Antibody Fv mutations against a mycobacterial anti-anti-sigma factor

A glutamate, sharing a helix with an aspartate and a second glutamate, marked the centre of the site on the target, the Mycobacterium anti-anti-sigma regulatory factor (antagonist of anti-sigma factor). All structures and binding effects described here were predicted by computation rather than measured.

Target sequence: MAPALTLNTDRGADGTPRVVVAGEIDLSNTAELTRALIDARAGSRAPMTVDLSAVKYIDSAGINVLFDHAEEIDRLHVIVHPLLFRVLTISGLSKIAIVESADPPLDGHGPGS

Starting Fv: VH: QVQLVQSGAEVKKPGSSVKVSCKASGGNSHLPSVSWVRQAPGQGLEWMGWIFSTFGFTNYAQKFQGRVIITADESSNTAYMELNSLKSEDTAVYYCAKRGSLDDYYDNPDAARALLIWGQGTMVTVSS VL: DIVLTQTPLSLPVSLGDQASISCRSSQSLLDSNGGTYLHWYLQKPGQSPKLLIYKISNRASGVPDRFSGSGSGTDFTLKISRVEAEDLGVYFCSQRSYLPAATFGAGTKLELK

Structure prediction before any mutation:
């Protein structure tokens, strides 16, 4: 049985806290995600990043965790897998957070431009 | 513990406007978002709208769209609610309220989504 | 906008009675995995509302077990098994499933006969 969710906390290039998430986010693991984000924030309202570039599935419970944290801090950055960008944009998260699509890997097989 | 302190009671004439302030103080006094809720005498609670002060983004209940303006001043940790074109049915206590801090609800974070921290309320009376 | 309809608006009781309060939502509050943020508040005279029940059936800290919540979808119920004097006041249902709004019911006044 593969783990449903993998969480790792480090620092982004600007020194802000970053939580890197892999797997799938649903109601079964939103409490775990919530605690990881609270721990990474360490009581500060300073900006932080949630990197979801390795997450290909998120349900409404997972999106709500992101909303909850966006209301707690000055600036939440969310990096999303390209497959999820439209879902998170439609959810309205970009009104209270900075939502960016991760760059897709380039393998050199397609035509330029 | 954070507290929300509101401006004092006001008496207004129909057709005028009122602007109520809400200042966060104590504890972590940052006020990144706040809701405004009113309660007419003997009546229920009515959510009017909300602001996310960092981006200045607002969301208003449809009933108040076009009459309510919610603003914030991040430097003073103060939010404002302005209600225009007042009518007698706008007589109410006006509250600011915010969600709970996730830090205080580590073991039960779903509870923090509720509006948990309320100002003392501001009575606005609209009479001819 | 979501509308929450409470019944009854006034509920006269004797101490020791069982009380039941209904809240109906104009649209389903069920998210994809059952996370329904339907809350109950008690407001005593001269006080702001205080959280009683969160997420349908979870008692807030310090709330006695005579309070219970139930329901799903659009129909929710708060029950008090044996009313005590400290339970008198106005009960509100509220939803936060559709953020940022915090829709409230009109309230139910629990009062002595």
């Amino acid at each position: 049985m593969a783990p449903a969710l993998t969480l790792n906390t480090d620092r982004g290039a600007d020194g802000t806290p970053r939580v890197v998430v892999a797997g799938e986010i649903d109601l079964s693991n939103t409490a775990e995600l919530t605690r990881a984000l609270i721990d990474a924030r360490a009581g500060s309202r300073a900006p932080m990043t949630v990197d979801l570039s390795a997450v290909k599935y998120i349900d409404s419970a997972g999106i709500n965790v992101l909303f909850d944290h966006a209301e707690e801090i000055d600036r939440l950055h969310v990096i999303v897998h390209p497959l999820l960008f439209r879902v998170l944009t439609i959810s309205g998260l970009s009104k209270i957070a900075i939502v960016e699509s991760a760059d897709p890997p380039l393998d050199g097989h397609g035509p330029g431009s | 513990q954070v507290q929300l302190v509101q401006s004092g009671a006001e008496v207004k004439k129909p057709g005028s406007s009122v602007k109520v302030s809400c200042k966060a103080s104590g504890g972590n006094s940052h006020l990144p978002s706040v809701s405004w809720v009113r309660q007419a005498p003997g009546q229920g609670l009515e959510w009017m709208g909300w602001i996310f002060s960092t981006f200045g983004f607002t969301n208003y209940a449809q009933k108040f769209q076009g009459r309510v303006i919610i603003t914030a001043d991040e430097s003073s940790n103060t939010a404002y609610m302005e209600l225009n074109s007042l009518k007698s049915e706008d007589t109410a206590v006006y509250y600011c309220a915010k969600r709970g801090s996730l830090d205080d609800y580590y073991d039960n974070p779903d509870a923090a989504r509720a509006l948990l921290i309320w100002g003392q309320g501001t009575m606005v009376t609209v009479s001819s | 906008d979501i509308v929450l309809t409470q019944t009854p608006l006034s509920l006269p009781v004797s101490l020791g009675d069982q009380a039941s309060i209904s809240c109906r939502s104009s649209q389903s509050l069920l998210d994809s995995n059952g996370g329904t943020y339907l809350h109950w508040y008690l407001q005593k005279p001269g006080q702001s509302p205080k959280l009683l029940i969160y997420k349908i059936s979870n008692r807030a800290s310090g709330v006695p077990d005579r309070f219970s919540g139930s329901g799903s979808g659009t129909d929710f119920t708060l029950k008090i098994s044996r009313v005590e004097a400290e339970d008198l006041g106005v009960y509100f249902c509220s939803q936060r499933s559709y953020l940022p709004a915090a829709t409230f019911g009109a309230g139910t006044k629990l009062e002595l006969k």

Numbering ran sequentially along each chain. Antibody residues are marked VH or VL, and unmarked residues belong to the target. At the start, VH Arg99, VH Ser101 and VH Arg113 of CDR-H3 met the acidic Asp68, Glu71 and Glu72, while the phenylalanines of CDR-H2 covered Lys95 to Ala97. Each candidate was made from the template, the best design up to that point.

Candidate 1 carried VH F57S in CDR-H2 and was predicted to bind better. The phenylalanine had only rested against Lys95, whereas serine kept that contact and hydrogen-bonded to the lysine's backbone. Hydrogen bonds also appeared from the VH Thr58 backbone to Lys95 and from VH Ser33 to Glu71. A small polar side chain probably suited this accessible backbone better than a ring did. The candidate became the template.

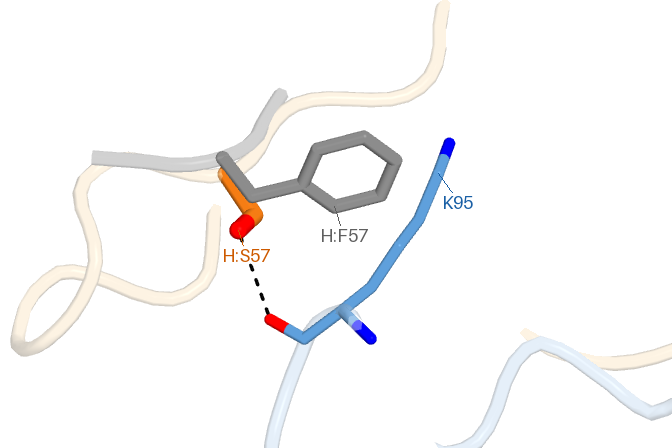
VH F57S beside Lys95, with the old side chain in gray, the new one in orange and the target residue in blue. Here and below, any dashes link polar atoms that lie close in one sampled model; the text counts only contacts that most of the models share.

Candidate 2 combined VH P32K in CDR-H1 with VL S32T in CDR-L1, and the modelled interface improved. Lysine lay against Glu71 as proline had, but also hydrogen-bonded to the backbone of Ile73 and Asp74, despite approaching the like-charged Arg45. VL Thr32 made a backbone hydrogen bond to Ser60, which the serine had made at the start but not in the template. Either mutation could have supplied the gain, and both were carried forward.

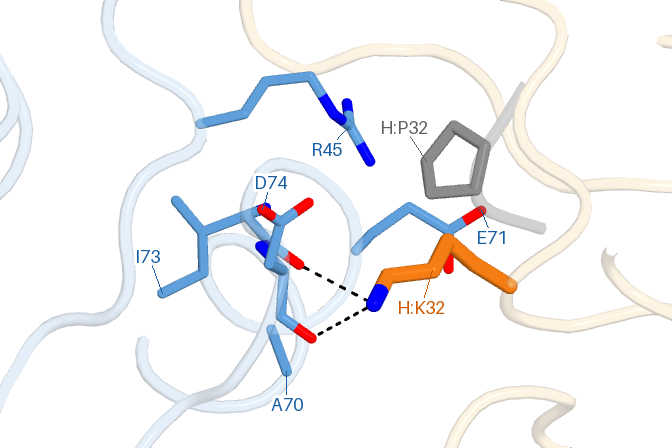
VH P32K with Arg45, Ala70, Glu71, Ile73 and Asp74.

With VH S101L and VH R113Y, both in CDR-H3, candidate 3 was predicted to bind far worse. Leucine could not replace the serine's hydrogen bond to Glu72. Tyrosine stayed against Asn64 and Asp68 and bonded to the Asn64 backbone, but the arginine's salt bridge to Asp68 was gone. Depriving the acidic helix of polar partners was the likely cost, and the template was retained.

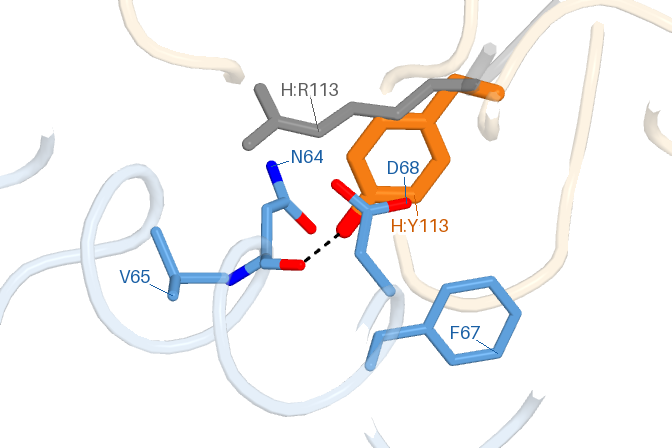
VH R113Y with Asn64, Val65, Phe67 and Asp68.

Candidate 4 introduced VH L102Q and VH D103E in CDR-H3, and predicted binding was about the same. Glutamine preserved the leucine's contacts with Ile38 and Glu72, gave up His69 and added a hydrogen bond to Arg41. Glutamate maintained the salt bridge to Arg41, and VH Pro109 replaced VH Tyr106 against Ile38. These exchanges appeared to balance, and neither mutation was kept.

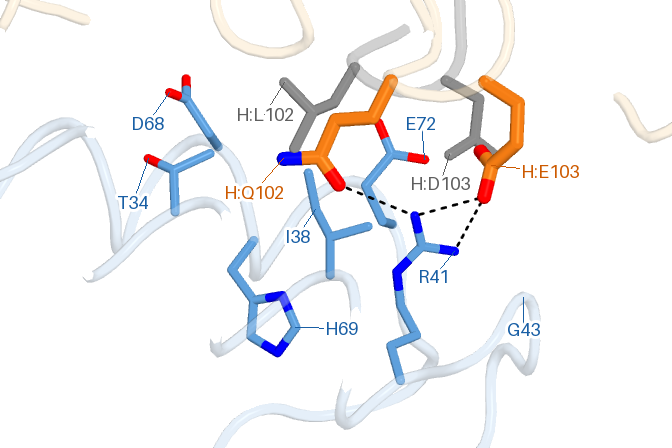
VH L102Q and VH D103E among target residues including Ile38, Arg41, His69 and Glu72.

VH D103E alone, in candidate 5, left the modelled interface about as good as before. Either acid paired with Arg41 while sitting near the like-charged Glu72, so the extra methylene seemed to matter little. Elsewhere VL Leu99 lost contact with Phe67. The template kept its aspartate.

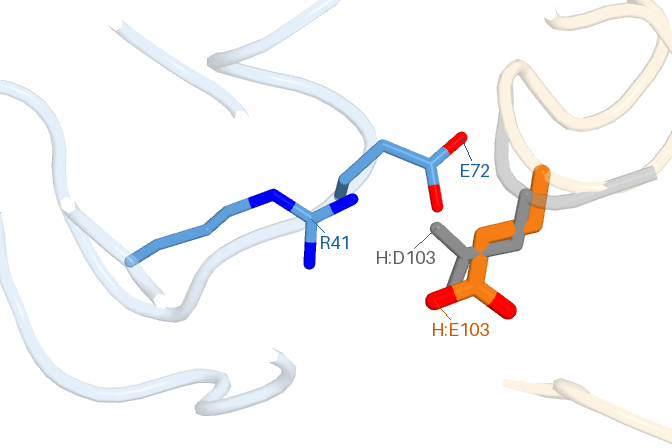
VH D103E with Arg41 and Glu72.

Candidate 6 paired VH W50V in CDR-H2 with VH R113N, and the modelled interface deteriorated. Tryptophan had covered Lys95 and Ile96, where the smaller valine found no lasting contact. Asparagine only grazed Asp68, without the arginine's salt bridge or its packing against Asn64. Both side chains were probably too short for their positions, although their effects could not be separated. Both were discarded.

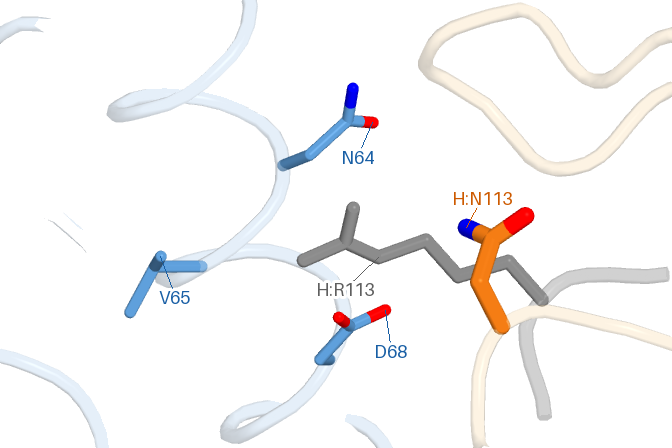
VH R113N with Asn64, Val65 and Asp68.

Candidate 7, bearing VH N28S in CDR-H1 and VH S101G, was predicted to bind worse. The asparagine had merely brushed Arg45 and Glu72, and its replacement made no consistent contact. Glycine removed the hydrogen bond from VH Ser101 to Glu72, plausibly the larger loss. Nearby contacts rearranged, with VH Lys32 gaining a salt bridge to Asp74 but losing its bond to that residue's backbone. The template stood.

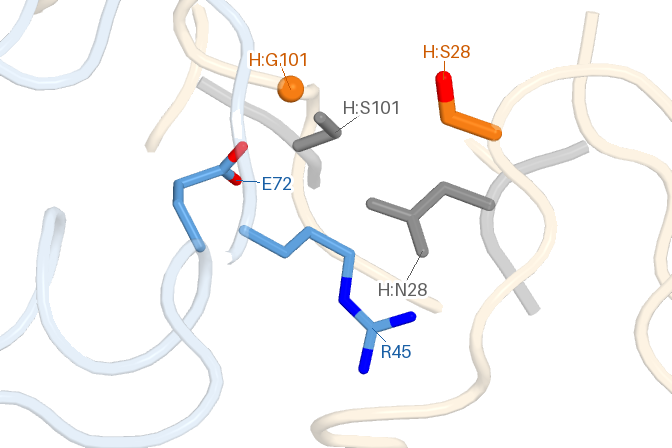
VH S101G and VH N28S with Arg45 and Glu72.

In candidate 8, VH D103I came with VL N33D in CDR-L1, and the modelled interface deteriorated sharply. Isoleucine lay against Arg41 and Gly43 but could not form the aspartate's salt bridge. VL Asp33 engaged Ser60 and Ala61 more closely than asparagine had, adding a backbone hydrogen bond to Ser60. The lost charge pair may have been responsible, as may the cost of placing a new charge against neutral residues. Neither mutation was adopted.

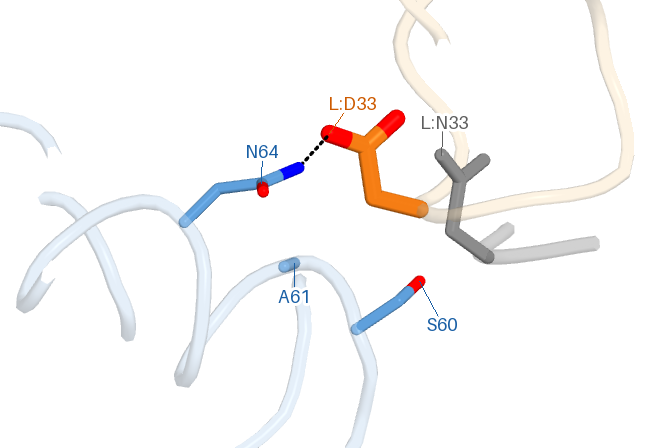
VL N33D with Ser60, Ala61 and Asn64.

Candidate 9 carried VH R99E in CDR-H3 and VL G34K in CDR-L1 and was predicted to bind far worse. In the template, VH Arg99 lay against Asp68 and Glu71 and formed a salt bridge with Asp68, while VL Gly34 just reached Leu27. The candidate could not be placed reliably on the target, so its contacts were unknown. Repulsion between the new glutamate and the acidic helix was a reasonable guess, but the added lysine could also have interfered. The pair was dropped.

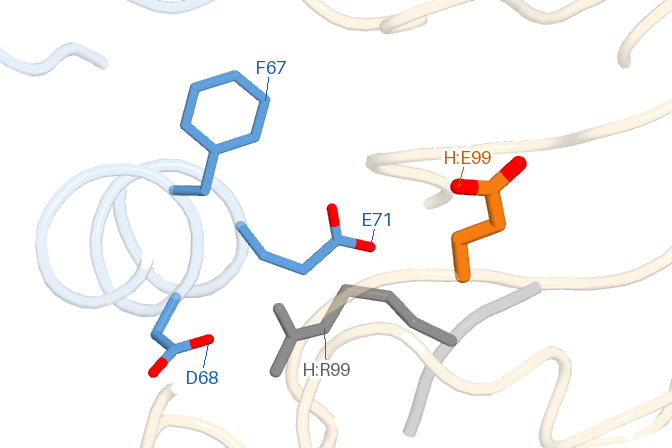
VH R99E laid onto the template's pose, with Phe67, Asp68 and Glu71.

With VH S33A in CDR-H1 and VH P109K in CDR-H3, the modelled interface of candidate 10 deteriorated greatly. Alanine lost the serine's hydrogen bonding to Glu71, and neighbouring VH Lys32 let go of Glu71, Ile73 and Asp74. The proline had only skimmed Asp68, and the lysine replacing it found no stable partner. A new salt bridge from VH Arg99 to Glu71 did not compensate. A loosened CDR-H1 or a more flexible CDR-H3 might have explained the result, and the template was unchanged.

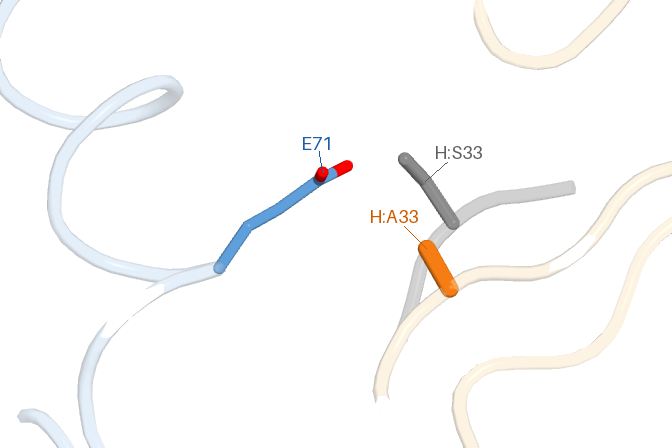
VH S33A beside Glu71.

Candidate 11 combined VH F55L in CDR-H2 with VH G100F in CDR-H3 and was predicted to bind worse. Leucine still touched Ile96 and Ala97 but fell short of Ile98, which the ring had reached. The glycine had been marginally in contact with Glu72, and phenylalanine there added bulk without a firm contact. VH Leu102 also came away from Ile38. Reduced hydrophobic packing was a likely cause, and both mutations were set aside.

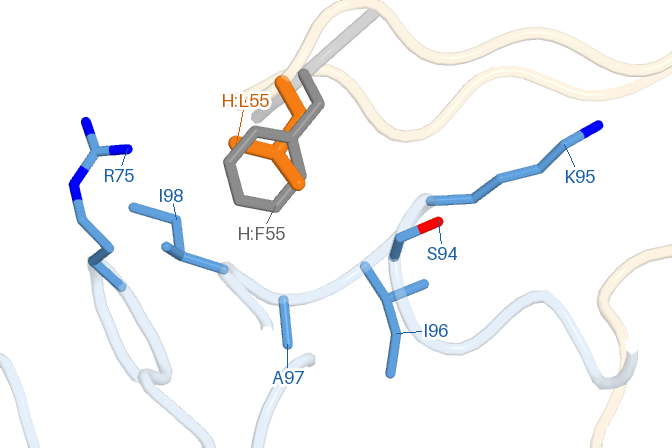
VH F55L with Arg75 and the stretch from Ser94 to Ile98.

VH L31W in CDR-H1 and VL L99F in CDR-L3 made up candidate 12, whose modelled interface deteriorated. Tryptophan lost the leucine's faint contact with Glu71, while VL Phe99 sat against Phe67 as its predecessor had. VL Gly34 gained a backbone hydrogen bond to Ser60, but VH Trp50 left Lys95 and VH Phe55 left Ile98. The larger side chains may have disturbed packing elsewhere, and they were not retained.

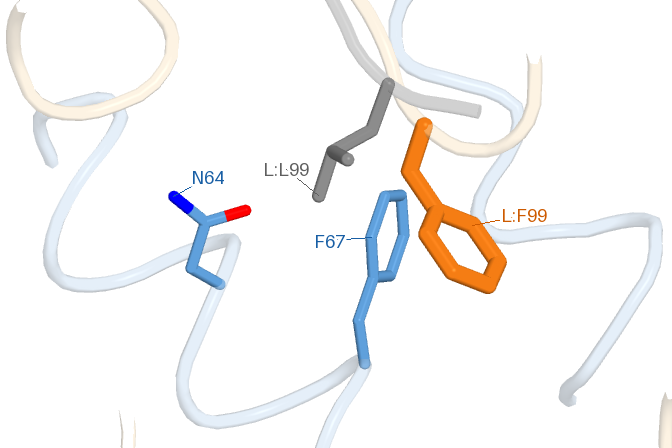
VL L99F with Asn64 and Phe67.

Candidate 13, with VH S57T and VH R99Y, was predicted to bind far worse. Threonine reproduced the serine's contacts with Lys95, whereas tyrosine held neither Asp68 nor Glu71 as the arginine had. VH Lys98 also lost its salt bridge to Glu71. New salt bridges from VH Arg113 to Glu72 and from VL Arg96 to Asp68 did not make up the difference. The contacts pointed to the loss of VH Arg99, although that mutation was not tested alone. The template remained in place.

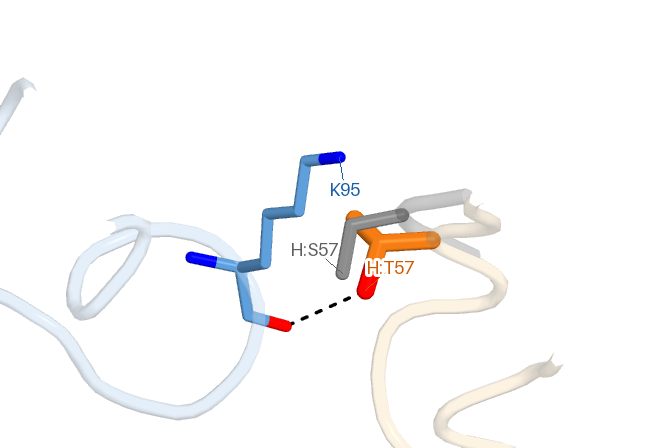
VH S57T beside Lys95.

Candidate 14 joined the reversion VH S57F to VL L99F and was predicted to bind worse. VH Phe57 leaned on Ser94 and Lys95 but lacked the serine's hydrogen bond to the Lys95 backbone, and VL Phe99 again kept the leucine's contact with Phe67. The result agreed with candidate 1 in favoring serine at VH position 57, while leaving the VL mutation's own effect uncertain. Neither was carried forward.

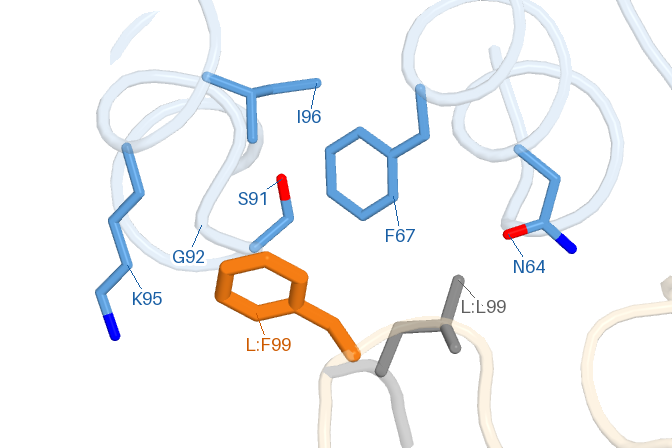
VL L99F with Asn64, Phe67, Ser91, Gly92, Lys95 and Ile96.

Candidate 15 carried VL P100Q in CDR-L3, and predicted binding was essentially unchanged. Neither proline nor glutamine had a persistent contact with the target, which probably explained the tolerance. The template kept proline.

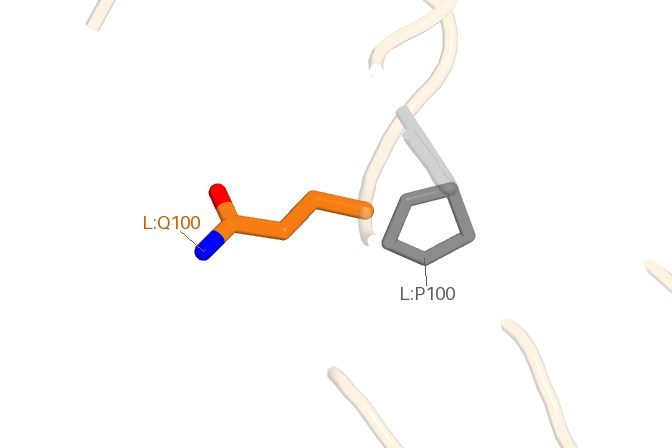
VL P100Q, with no target residue close enough to be drawn.

When VH S57D and VH R99T were combined in candidate 16, the modelled interface deteriorated severely. Aspartate lost the serine's hold on Lys95, and threonine gave up the Asp68 salt bridge and scarcely reached Glu71. The Fv shifted on the target, and VH Lys32, VH Ser33 and VH Trp50 also lost contacts. Weakening the grip on the helix and the Lys95 patch together probably unseated it. The candidate was discarded.

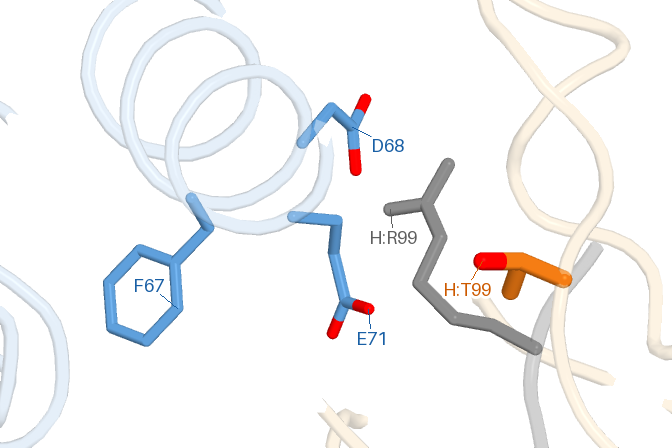
VH R99T with Phe67, Asp68 and Glu71.

Candidate 17 carried VH R113E alone and was predicted to bind worse. Arginine had packed against Asn64 and Asp68 and paired with the latter's charge, whereas glutamate made only glancing contact with Asp68. VL Tyr37 gained packing on Asn64, and VH Leu102 lost Ile38. Together with the tyrosine and asparagine variants, this suggested that the position needed a long, positively charged side chain. The arginine was kept.

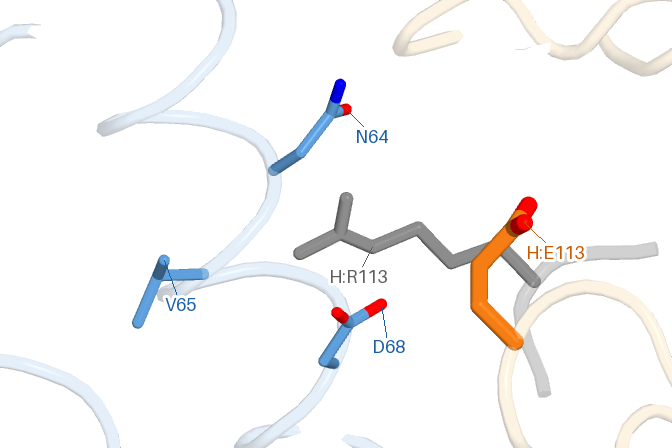
VH R113E with Asn64, Val65 and Asp68.

The best design overall was candidate 2, which carried VH F57S, VH P32K and VL S32T. It was predicted to bind far better than the starting Fv, and its interface was modelled with confidence.

Final Fv: VH: QVQLVQSGAEVKKPGSSVKVSCKASGGNSHLKSVSWVRQAPGQGLEWMGWIFSTFGSTNYAQKFQGRVIITADESSNTAYMELNSLKSEDTAVYYCAKRGSLDDYYDNPDAARALLIWGQGTMVTVSS VL: DIVLTQTPLSLPVSLGDQASISCRSSQSLLDTNGGTYLHWYLQKPGQSPKLLIYKISNRASGVPDRFSGSGSGTDFTLKISRVEAEDLGVYFCSQRSYLPAATFGAGTKLELK

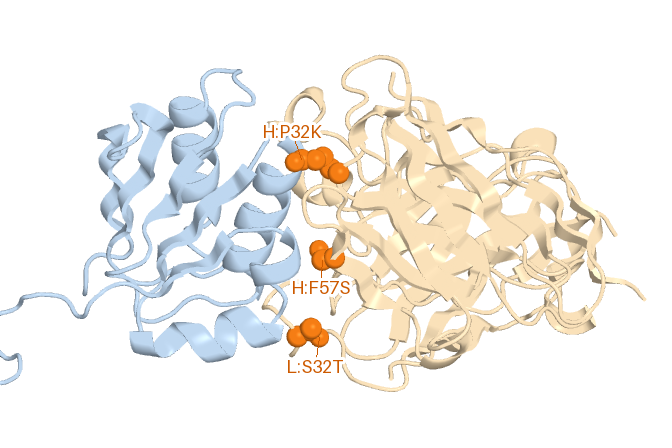
The whole final complex, with the target in pale blue, the Fv in pale orange and the side chains that differ from the start as orange spheres.

Overall, the predictions favored positive charges and hydrogen-bond donors facing the acidic helix: VH Arg99 and VH Arg113 at Asp68, VH Lys98 and VH Ser33 at Glu71, VH Ser101 at Glu72, and VH Lys32 reaching the backbone just beyond. Beside these, they favored an acid of either length at VH position 103 for Arg41, the aromatic VH Trp50, VH Phe52 and VH Phe55 around Ile96, and a small hydroxyl side chain at VH position 57 for the Lys95 backbone. The preferences at VH positions 57 and 113 were supported by single mutations, while most others were inferred from pairs or from contacts alone. The changes to avoid, on these predictions, were neutralizing or reversing the charge of the arginines, removing the serine hydroxyls, shrinking the aromatics around Ile96, and adding bulk where it found nothing to touch.